# Reading a nanobody's interface with a 4VR domain

A phenylalanine on one of the target's helices lies against leucine and isoleucine side chains of the starting nanobody, a greasy patch with charged residues close by. The target is a 4-vinyl reductase (4VR) domain-containing protein from Gammaproteobacteria.

Target sequence: MYGVIFDFLRSYVIERHGGRDTWETLLNEAGIGYKVYFPVAQYPDEEIVTLATTAARMLKTPLPAVLEDFGHYAGPQLITYYDMFVRPEWRTFEVLENASARIHDAIHRYNPKRLPPKLVAERPEPNRLNLTYESERKLCMVAKGIIRGLKDHFGETVSIKETQCMHSGADCCRFELVRT

Starting nanobody: QVQLQESGGGLVQAGGSLRLSCAASGGTFRTLAMAWFRQAPGKAREFAAGIIWRSGLTDYEDSVKGRFTISRDNAKNTMYLQMNSLKPEDTAVYYCAAEALVLDEEDDTISWTAYWGKGTQVTVSS

Co-folded model of the target and the binder:
């Protein structure tokens, strides 16, 4: 898990769930203590799951709901983070397609020992997009939230259907998107 | 291509102060984080202080906490390190490091990676 997602989680907690005091309490309750997550550094996936589980307990909210709400917050933040690389005509589908293609190619080209981004986008029709994201099942709700946040950011009507992943078990998330 | 330019190093007496600067420039990029690393003679390069560009959140190695203050100017893509109460063990080459998103102009791809400056010498005399 890249450190940028942890920085977004920090911002989410501060802005929506009680400020810096809540973030500090979250880190302590998770058994982590004071920590700064650097954007391109990688951290164990267990650490984001532990933070999210602890947040769900503190907020008295089901973990899937916390993860989806976090993703909804993070979607527009990702657009702001990449704004100089986003073309003005792009909407939800173009952002998702270009995130897969451009980030994957750059990571592989500059650092072939690093794991590539595990997002694959396929556009079978102009109004349909299929996404496959390699992730733990628990983290699929973050991905769903991000997609929902992007479509709301662009003011688009997009239905999101989570479908069974082609890999058996909990190795990936699959979504079918339809724009109307 | 992103380039990092350090400045502000020099010779200072123990108990004195210095302010280091590191400016990022060149190409099309967005700074994600910047940090100071230092390498004392005969030692490995080690983290001293870092700052997350978006949030302003800072982190410090224990031996400099309370004496060093890192800050940023977003508009100038410049990081600063205010070093107070300097000690002889602070003597090192100080390296600027930046984590950035960079547009590769040849194939229109985005990369994210770390960049390093050439370093600036800080010498603290007893």
């Amino acid at each position: 898990m890249y450190g940028v997602i942890f920085d977004f989680l920090r911002s989410y907690v501060i802005e929506r769930h009680g400020g810096r005091d809540t973030w500090e309490t979250l880190l302590n309750e998770a058994g982590i203590g004071y920590k700064v997550y650097f954007p391109v550094a990688q951290y164990p996936d267990e650490e984001i799951v532990t933070l999210a589980t602890t947040a769900a307990r503190m907020l008295k909210t089901p973990l899937p709901a916390v993860l989806e709400d976090f993703g909804h917050y993070a979607g527009p933040q990702l657009i702001t983070y990449y704004d100089m690389f986003v073309r003005p005509e792009w909407r939800t589908f173009e952002v998702l397609e270009n995130a897969s293609a451009r980030i994957h190619d750059a990571i592989h080209r500059y650092n072939p020992k690093r794991l590539p981004p595990k997002l694959v986008a396929e556009r079978p029709e102009p109004n349909r997009l299929n996404l496959t994201y390699e992730s733990e099942r628990k983290l699929c709700m973050v991905a769903k939230g991000i997609i929902r946040g992007l479509k709301d950011h662009f003011g688009e009507t997009v239905s999101i259907k989570e479908t069974q992943c082609m890999h058996s078990g909990a190795d990936c998330c699959r979504f079918e998107l339809v724009r109307t | 291509q992103v380039q990092l330019q350090e400045s502000g190093g020099g010779l200072v007496q123990a108990g004195g102060s210095l302010r280091l600067s590191c400016a990022a420039s060149g190409g099309t990029f967005r700074t994600l984080a910047m940090a100071w690393f230092r390498q004392a003679p005969g030692k490995a390069r080690e983290f001293a202080a870092g700052i997350i560009w978006r949030s302003g959140l800072t982190d410090y190695e224990d031996s400099v906490k309370g004496r060093f203050t890192i800050s940023r100017d977003n508009a100038k893509n410049t990081m600063y390190l205010q070093m107070n109460s300097l000690k002889p063990e602070d003597t090192a080459v100080y390296y600027c490091a930046a984590e950035a998103l960079v547009l590769d102009e040849e194939d229109d791809t985005i990369s994210w990676t770390a960049y390093w400056g050439k370093g600036t010498q800080v010498t603290v005399s007893s």

All structures and effects of sequence changes here are computed, not measured. Numbering runs sequentially along each chain, not by an antibody scheme. Each variant is built on and compared with the baseline, the best design so far.

The phenylalanine is target Phe85, and the nanobody's CDR3 covers it. CDR2 meets target Asp7 and the loop from Tyr34 to Val40, while CDR1 reaches target Pro39, Tyr81 and Asp83.

## 1. R54I

What does isoleucine do in place of this CDR2 arginine?

Prediction: R54I is expected to hurt. Binder Arg54 forms a salt bridge with target Asp7, hydrogen-bonds to its backbone and to Ser11, and lies against Phe8 and Tyr81. Isoleucine offers neither the charge nor the hydrogen-bond donors, which probably explains why the variant has no reliable pose.

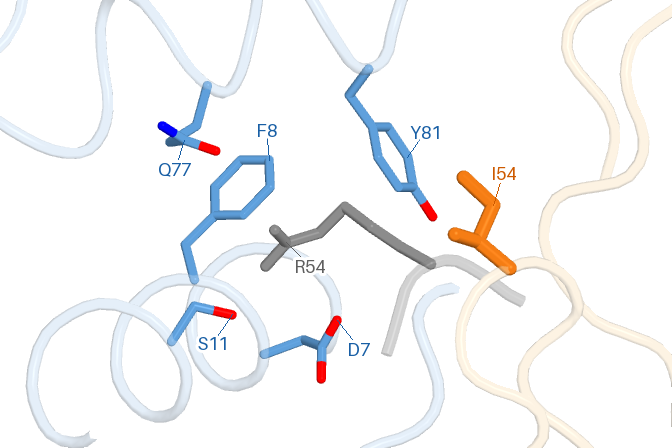
R54I near target Asp7, Phe8, Ser11 and Tyr81, with the old side chain gray, the new one orange and target residues blue. Dashes in these pictures mark polar contacts in a single prediction; some don't hold up in repeat predictions, and the text doesn't count them.

## 2. L57W + D104G

How does a CDR2 tryptophan fare alongside a CDR3 glycine?

Prediction: Affinity is modelled to fall, and the binding position becomes uncertain. Binder Leu57 rests against target Arg10 and Val36, whereas Asp104 only grazes target Arg109. Tryptophan may be too bulky, but glycine could also loosen CDR3.

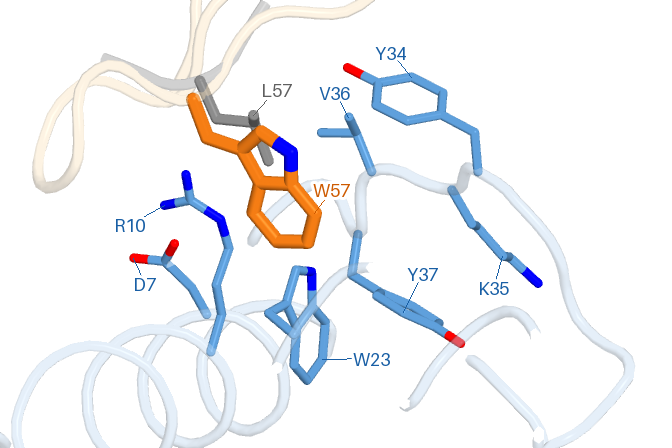
L57W beside target Arg10, Tyr34 and Val36.

## 3. L57F

What about phenylalanine at position 57, on its own?

Prediction: L57F is a poorer predicted binder, with no dependable pose. Phenylalanine is hydrophobic like leucine, so the likely problem is the fit of a rigid ring against target Arg10 and Val36.

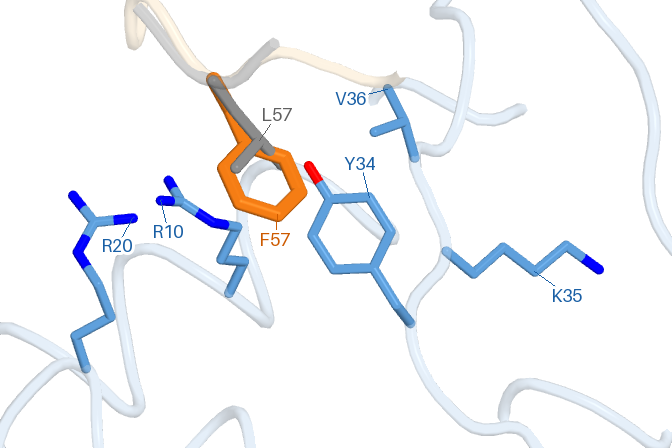
L57F beside target Arg10, Tyr34 and Val36.

## 4. L103N

What happens when this CDR3 leucine turns polar?

Prediction: Expected affinity is essentially unchanged, and the baseline stays. Binder Asn103 touches target Phe85 just as leucine does, suggesting that this contact does not require a hydrocarbon side chain.

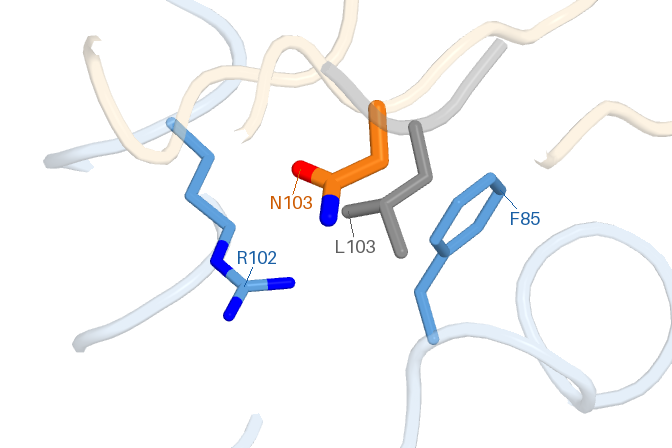
L103N with target Phe85 and Arg102.

## 5. T58A

Does trimming a CDR2 threonine matter?

Prediction: T58A is expected to help and becomes the baseline. Binder residue 58 hydrogen-bonds to target Tyr34 through its backbone, which alanine preserves. Elsewhere, binder Arg30 meets target Phe85, the Thr31 backbone bonds to target Tyr81, and Trp112 reaches target Tyr110. Binder Ala33 and Phe47 lose contact with target Pro39 and Phe38, respectively. The nanobody may settle differently, though the local contacts do not explain why.

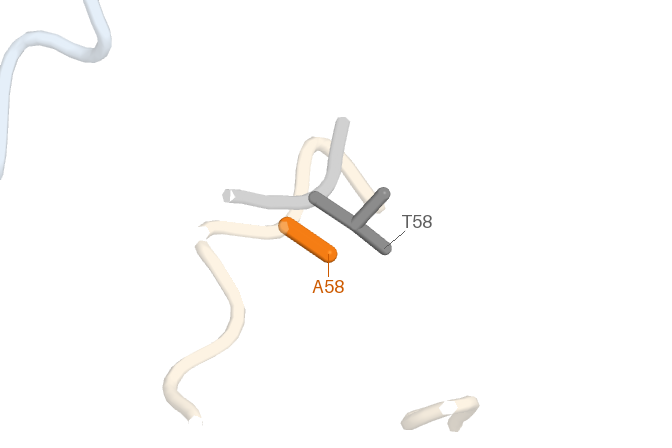
T58A, with no target residue close enough to be drawn.

## 6. S55R

How does arginine do in place of a CDR2 serine?

Prediction: Modelled affinity falls sharply. Binder Ser55 hydrogen-bonds to target Asp7, and the variant cannot be placed with confidence. Arginine can pair with aspartate in principle, but here it may be too long, or be repelled by target Arg10 and the binder's own Arg54.

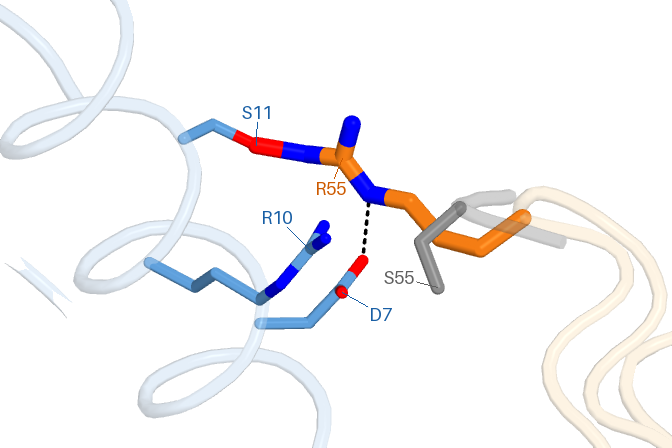
S55R near target Asp7, Arg10 and Ser11.

## 7. L32Y + A58L

What follows from enlarging residues in both CDR1 and CDR2?

Prediction: This is a much poorer predicted binder, without a trustworthy pose. Binder Leu32 sits against target Pro39, and Ala58 supplies the backbone bond to target Tyr34. Tyrosine could crowd the first contact or leucine disturb the second, and the pair cannot tell us which.

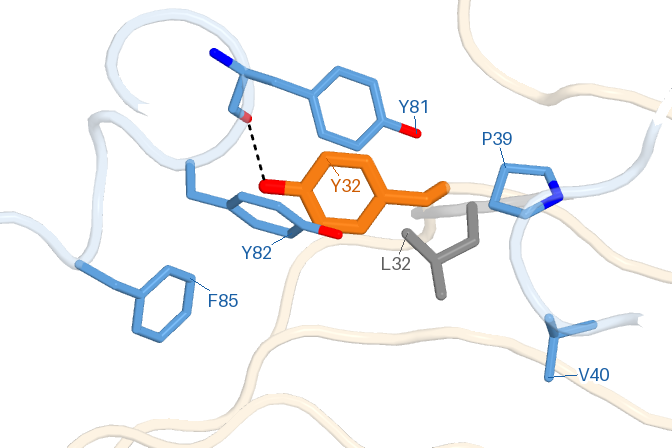
L32Y near target Pro39, Tyr81 and Tyr82.

## 8. L57F

How does this replacement fare with Ala58 next door?

Prediction: L57F is expected to hurt badly on this baseline. Leucine's contacts with target Arg10 and Val36 again give way to an uncertain pose. Shrinking the neighbor does not appear to make room for a ring.

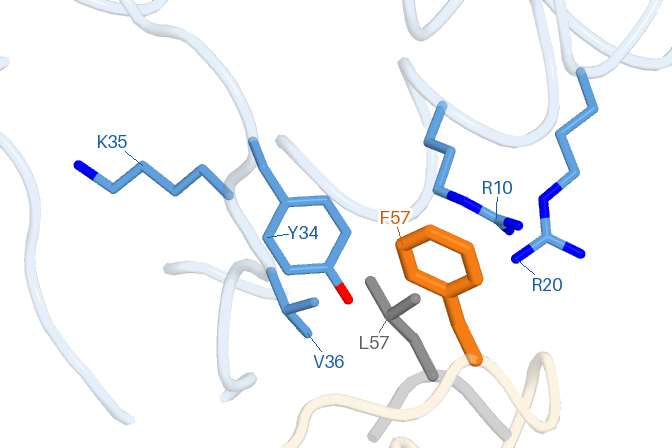
L57F beside target Arg10, Lys35 and Val36.

## 9. T109E + I110V

What do adjacent glutamate and valine replacements do in CDR3?

Prediction: Computed affinity falls, and no convincing pose emerges. Binder Thr109 only brushes target Arg109, while Ile110 nestles against target Phe85, Arg102 and Ala106 and bonds through its backbone to Arg109. Valine may underfill that space, or glutamate may unsettle an already acidic loop.

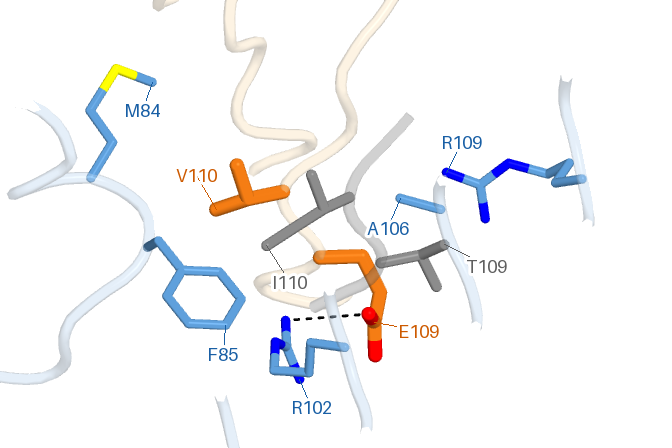
T109E + I110V near target Phe85, Arg102, Ala106 and Arg109.

## 10. A114E

What does an acid do near the end of CDR3?

Prediction: A114E makes little difference to expected affinity and is not kept. Binder Ala114 touches target Tyr110, but glutamate finds no stable partner. Binder Ala33 and Phe47 regain contact with the target's Phe38 loop as Arg30 leaves target Phe85 and Thr31 loses its bond to target Tyr81. These shifts may offset one another.

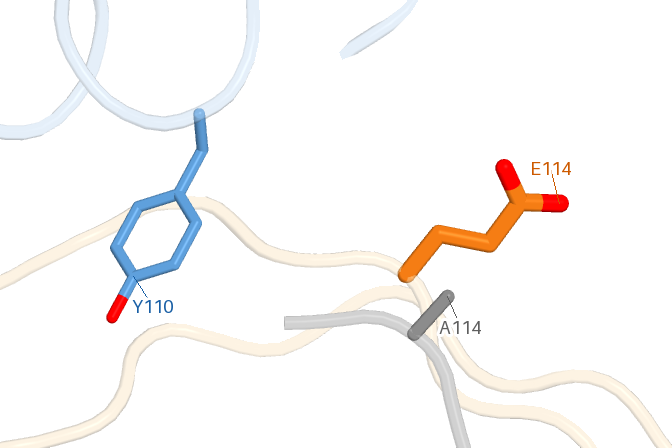
A114E beside target Tyr110.

## 11. L103D + T109E

How does CDR3 respond to added negative charge?

Prediction: The pair is expected to hurt and leaves the pose in doubt. Binder Leu103 contacts target Phe85, and Thr109 lies at the edge of target Arg109. Since asparagine is tolerated at 103, charge is a likelier cause than polarity alone. T109E also appears in variant 9 but is not isolated in either.

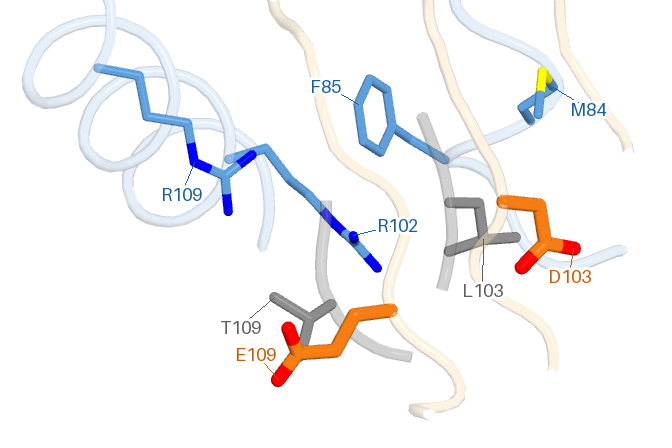
L103D + T109E near target Phe85, Arg102 and Arg109.

## 12. D108Q

What if this CDR3 aspartate becomes a neutral amide?

Prediction: D108Q is a poorer predicted binder. Binder Asp108 forms salt bridges with target Arg87 and Arg102, plus a backbone bond to Arg102. Glutamine keeps only a faint contact with Arg102, and binder Ile110 loses its backbone bond to target Arg109. The negative charge seems to anchor this stretch of the loop.

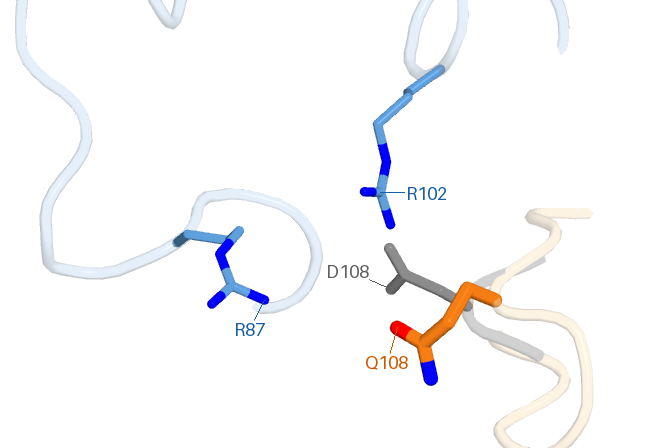
D108Q with target Arg87 and Arg102.

## 13. L32I + W112P

How do a CDR1 isoleucine and a CDR3 proline fare together?

Prediction: Expected affinity drops steeply, with no credible pose. Binder Leu32 meets target Pro39, and Trp112 spans target Val40, Ala106, Ile107 and Tyr110. Proline removes that broad aromatic surface and constrains the backbone, making it the likelier cause, although isoleucine may contribute.

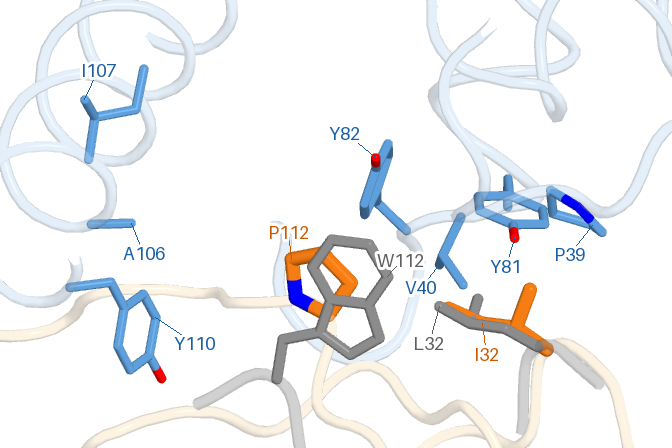
L32I + W112P near target Pro39, Val40, Ile107 and Tyr110.

## 14. I52V

What does removing a methyl group do at this CDR2 position?

Prediction: Modelled affinity rises greatly, and I52V joins the baseline. Binder Ile52 touches target Val36, Phe38 and Pro39, and valine keeps Phe38 and Pro39. Binder Ser55 also loses its hydrogen bond to target Asp7. Lost contacts do not explain the gain, but a smaller side chain may let CDR2 sit more comfortably against the target loop.

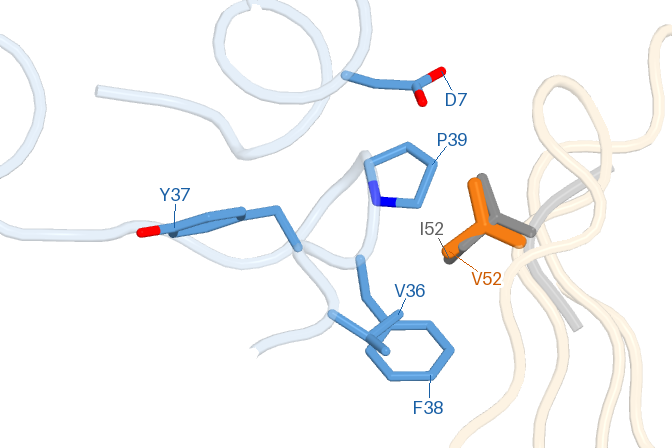
I52V beside target Val36, Phe38 and Pro39.

## 15. S55D + D59E

What comes of adding one CDR2 acid and lengthening another?

Prediction: The pair is expected to hurt severely, and the pose is unresolved. Binder Ser55 now only skims target Asp7 and Arg10, while Asp59 lies against target Val36 and Phe38. Aspartate at 55 could repel Asp7, or the longer glutamate could fit poorly at 59.

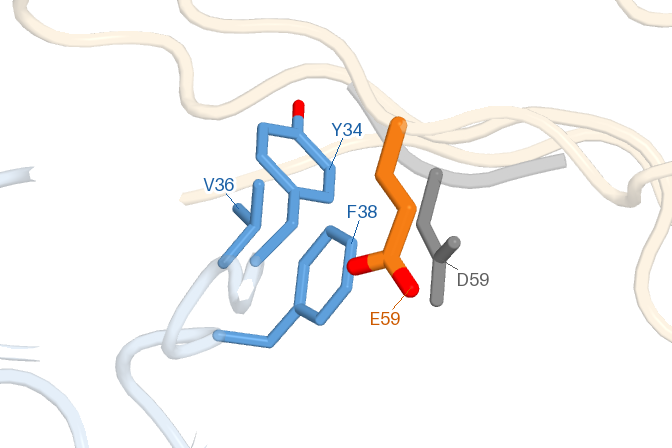
D59E near target Tyr34, Val36 and Phe38.

## 16. A33V + I110L

What do conservative hydrophobic replacements do in CDR1 and CDR3?

Prediction: This variant is a far poorer predicted binder. Binder Ala33 scarcely reaches target Phe38 and Pro39, whereas valine presses against both and Val40. Leu110 keeps isoleucine's contacts and adds target Ile103, and binder Glu99 gains a hydrogen bond to target Tyr110. The contacts do not explain the loss, so extra contact is no guarantee of a better fit.

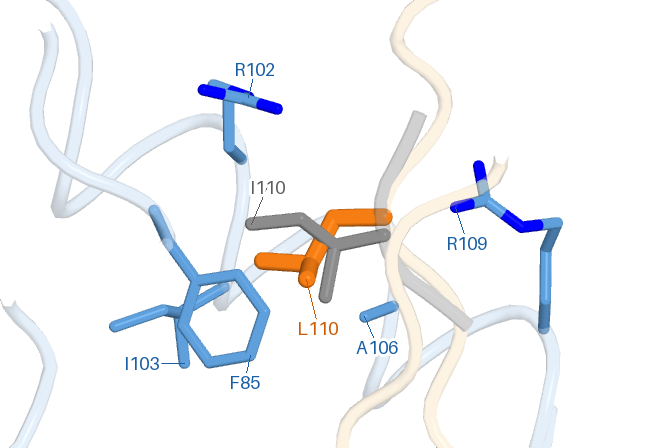
I110L near target Phe85, Arg102, Ile103 and Ala106.

## 17. S55K

How does lysine fare at position 55?

Prediction: Computed affinity falls a long way, and the nanobody has no well-defined placement. Serine makes only glancing contact with target Asp7 and Arg10 here, so a lost bond is an unlikely cause. As with arginine, length or positive charge may be the trouble.

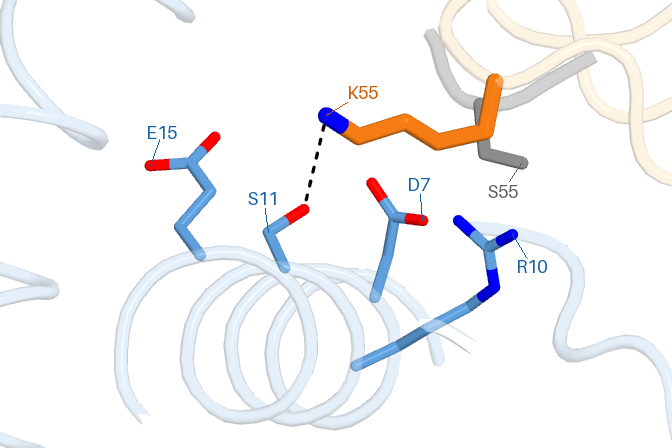
S55K near target Asp7, Arg10 and Ser11.

## 18. D107T + W112F

What happens when CDR3 loses an acid and takes a smaller ring?

Prediction: The pair is expected to help and becomes the baseline. Binder residue 107 has no persistent target contact before or after. Phe112 keeps tryptophan's contacts with target Val40, Ile107 and Tyr110 and adds Ala106, while binder Leu101 shifts from target Tyr82 to Ile103. The smaller ring may seat better, but neither replacement can be credited alone.

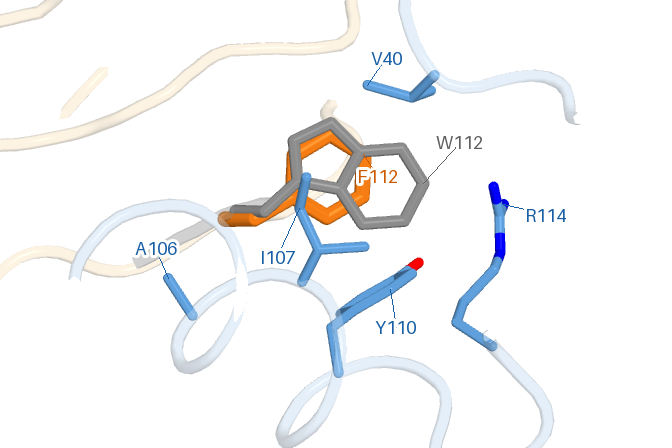
W112F near target Val40, Ala106, Ile107 and Tyr110.

## What the predictions favor

The best design overall is variant 18, carrying I52V + T58A + D107T + W112F. It is a far better predicted binder than the start, and its interface is modelled with confidence.

Final nanobody: QVQLQESGGGLVQAGGSLRLSCAASGGTFRTLAMAWFRQAPGKAREFAAGIVWRSGLADYEDSVKGRFTISRDNAKNTMYLQMNSLKPEDTAVYYCAAEALVLDEETDTISFTAYWGKGTQVTVSS

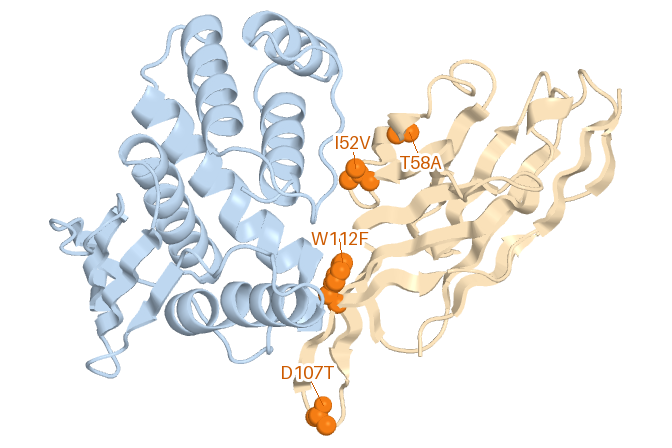
The final complex, with the target pale blue, the binder pale orange and side chains that differ from the start as orange spheres.

The predictions favor matched charges at particular positions: binder Arg54 for target Asp7, and binder Asp108 for target Arg87 and Arg102. Binder Arg30 also pairs with target Asp83, though no variant tests it.

The nonpolar contacts appear to need a close fit more than bulk. Binder Val52 suits target Phe38 and Pro39, and Leu57 suits target Arg10 and Val36. Alanine is favored at 58, where the backbone makes the bond. Binder Leu101, Leu103 and Ile110 cover target Phe85, with asparagine tolerated at 103. An aromatic ring at 112, phenylalanine in the best design, meets target Val40, Ala106, Ile107 and Tyr110.

The predictions argue against neutralizing binder 54 or 108, placing long basic side chains at 55, or putting rings at 57. Extra acids at 55, 103 and 109, proline at 112, and changes at 32, 33, 59 and 110 also warrant caution, although that evidence comes only from paired replacements.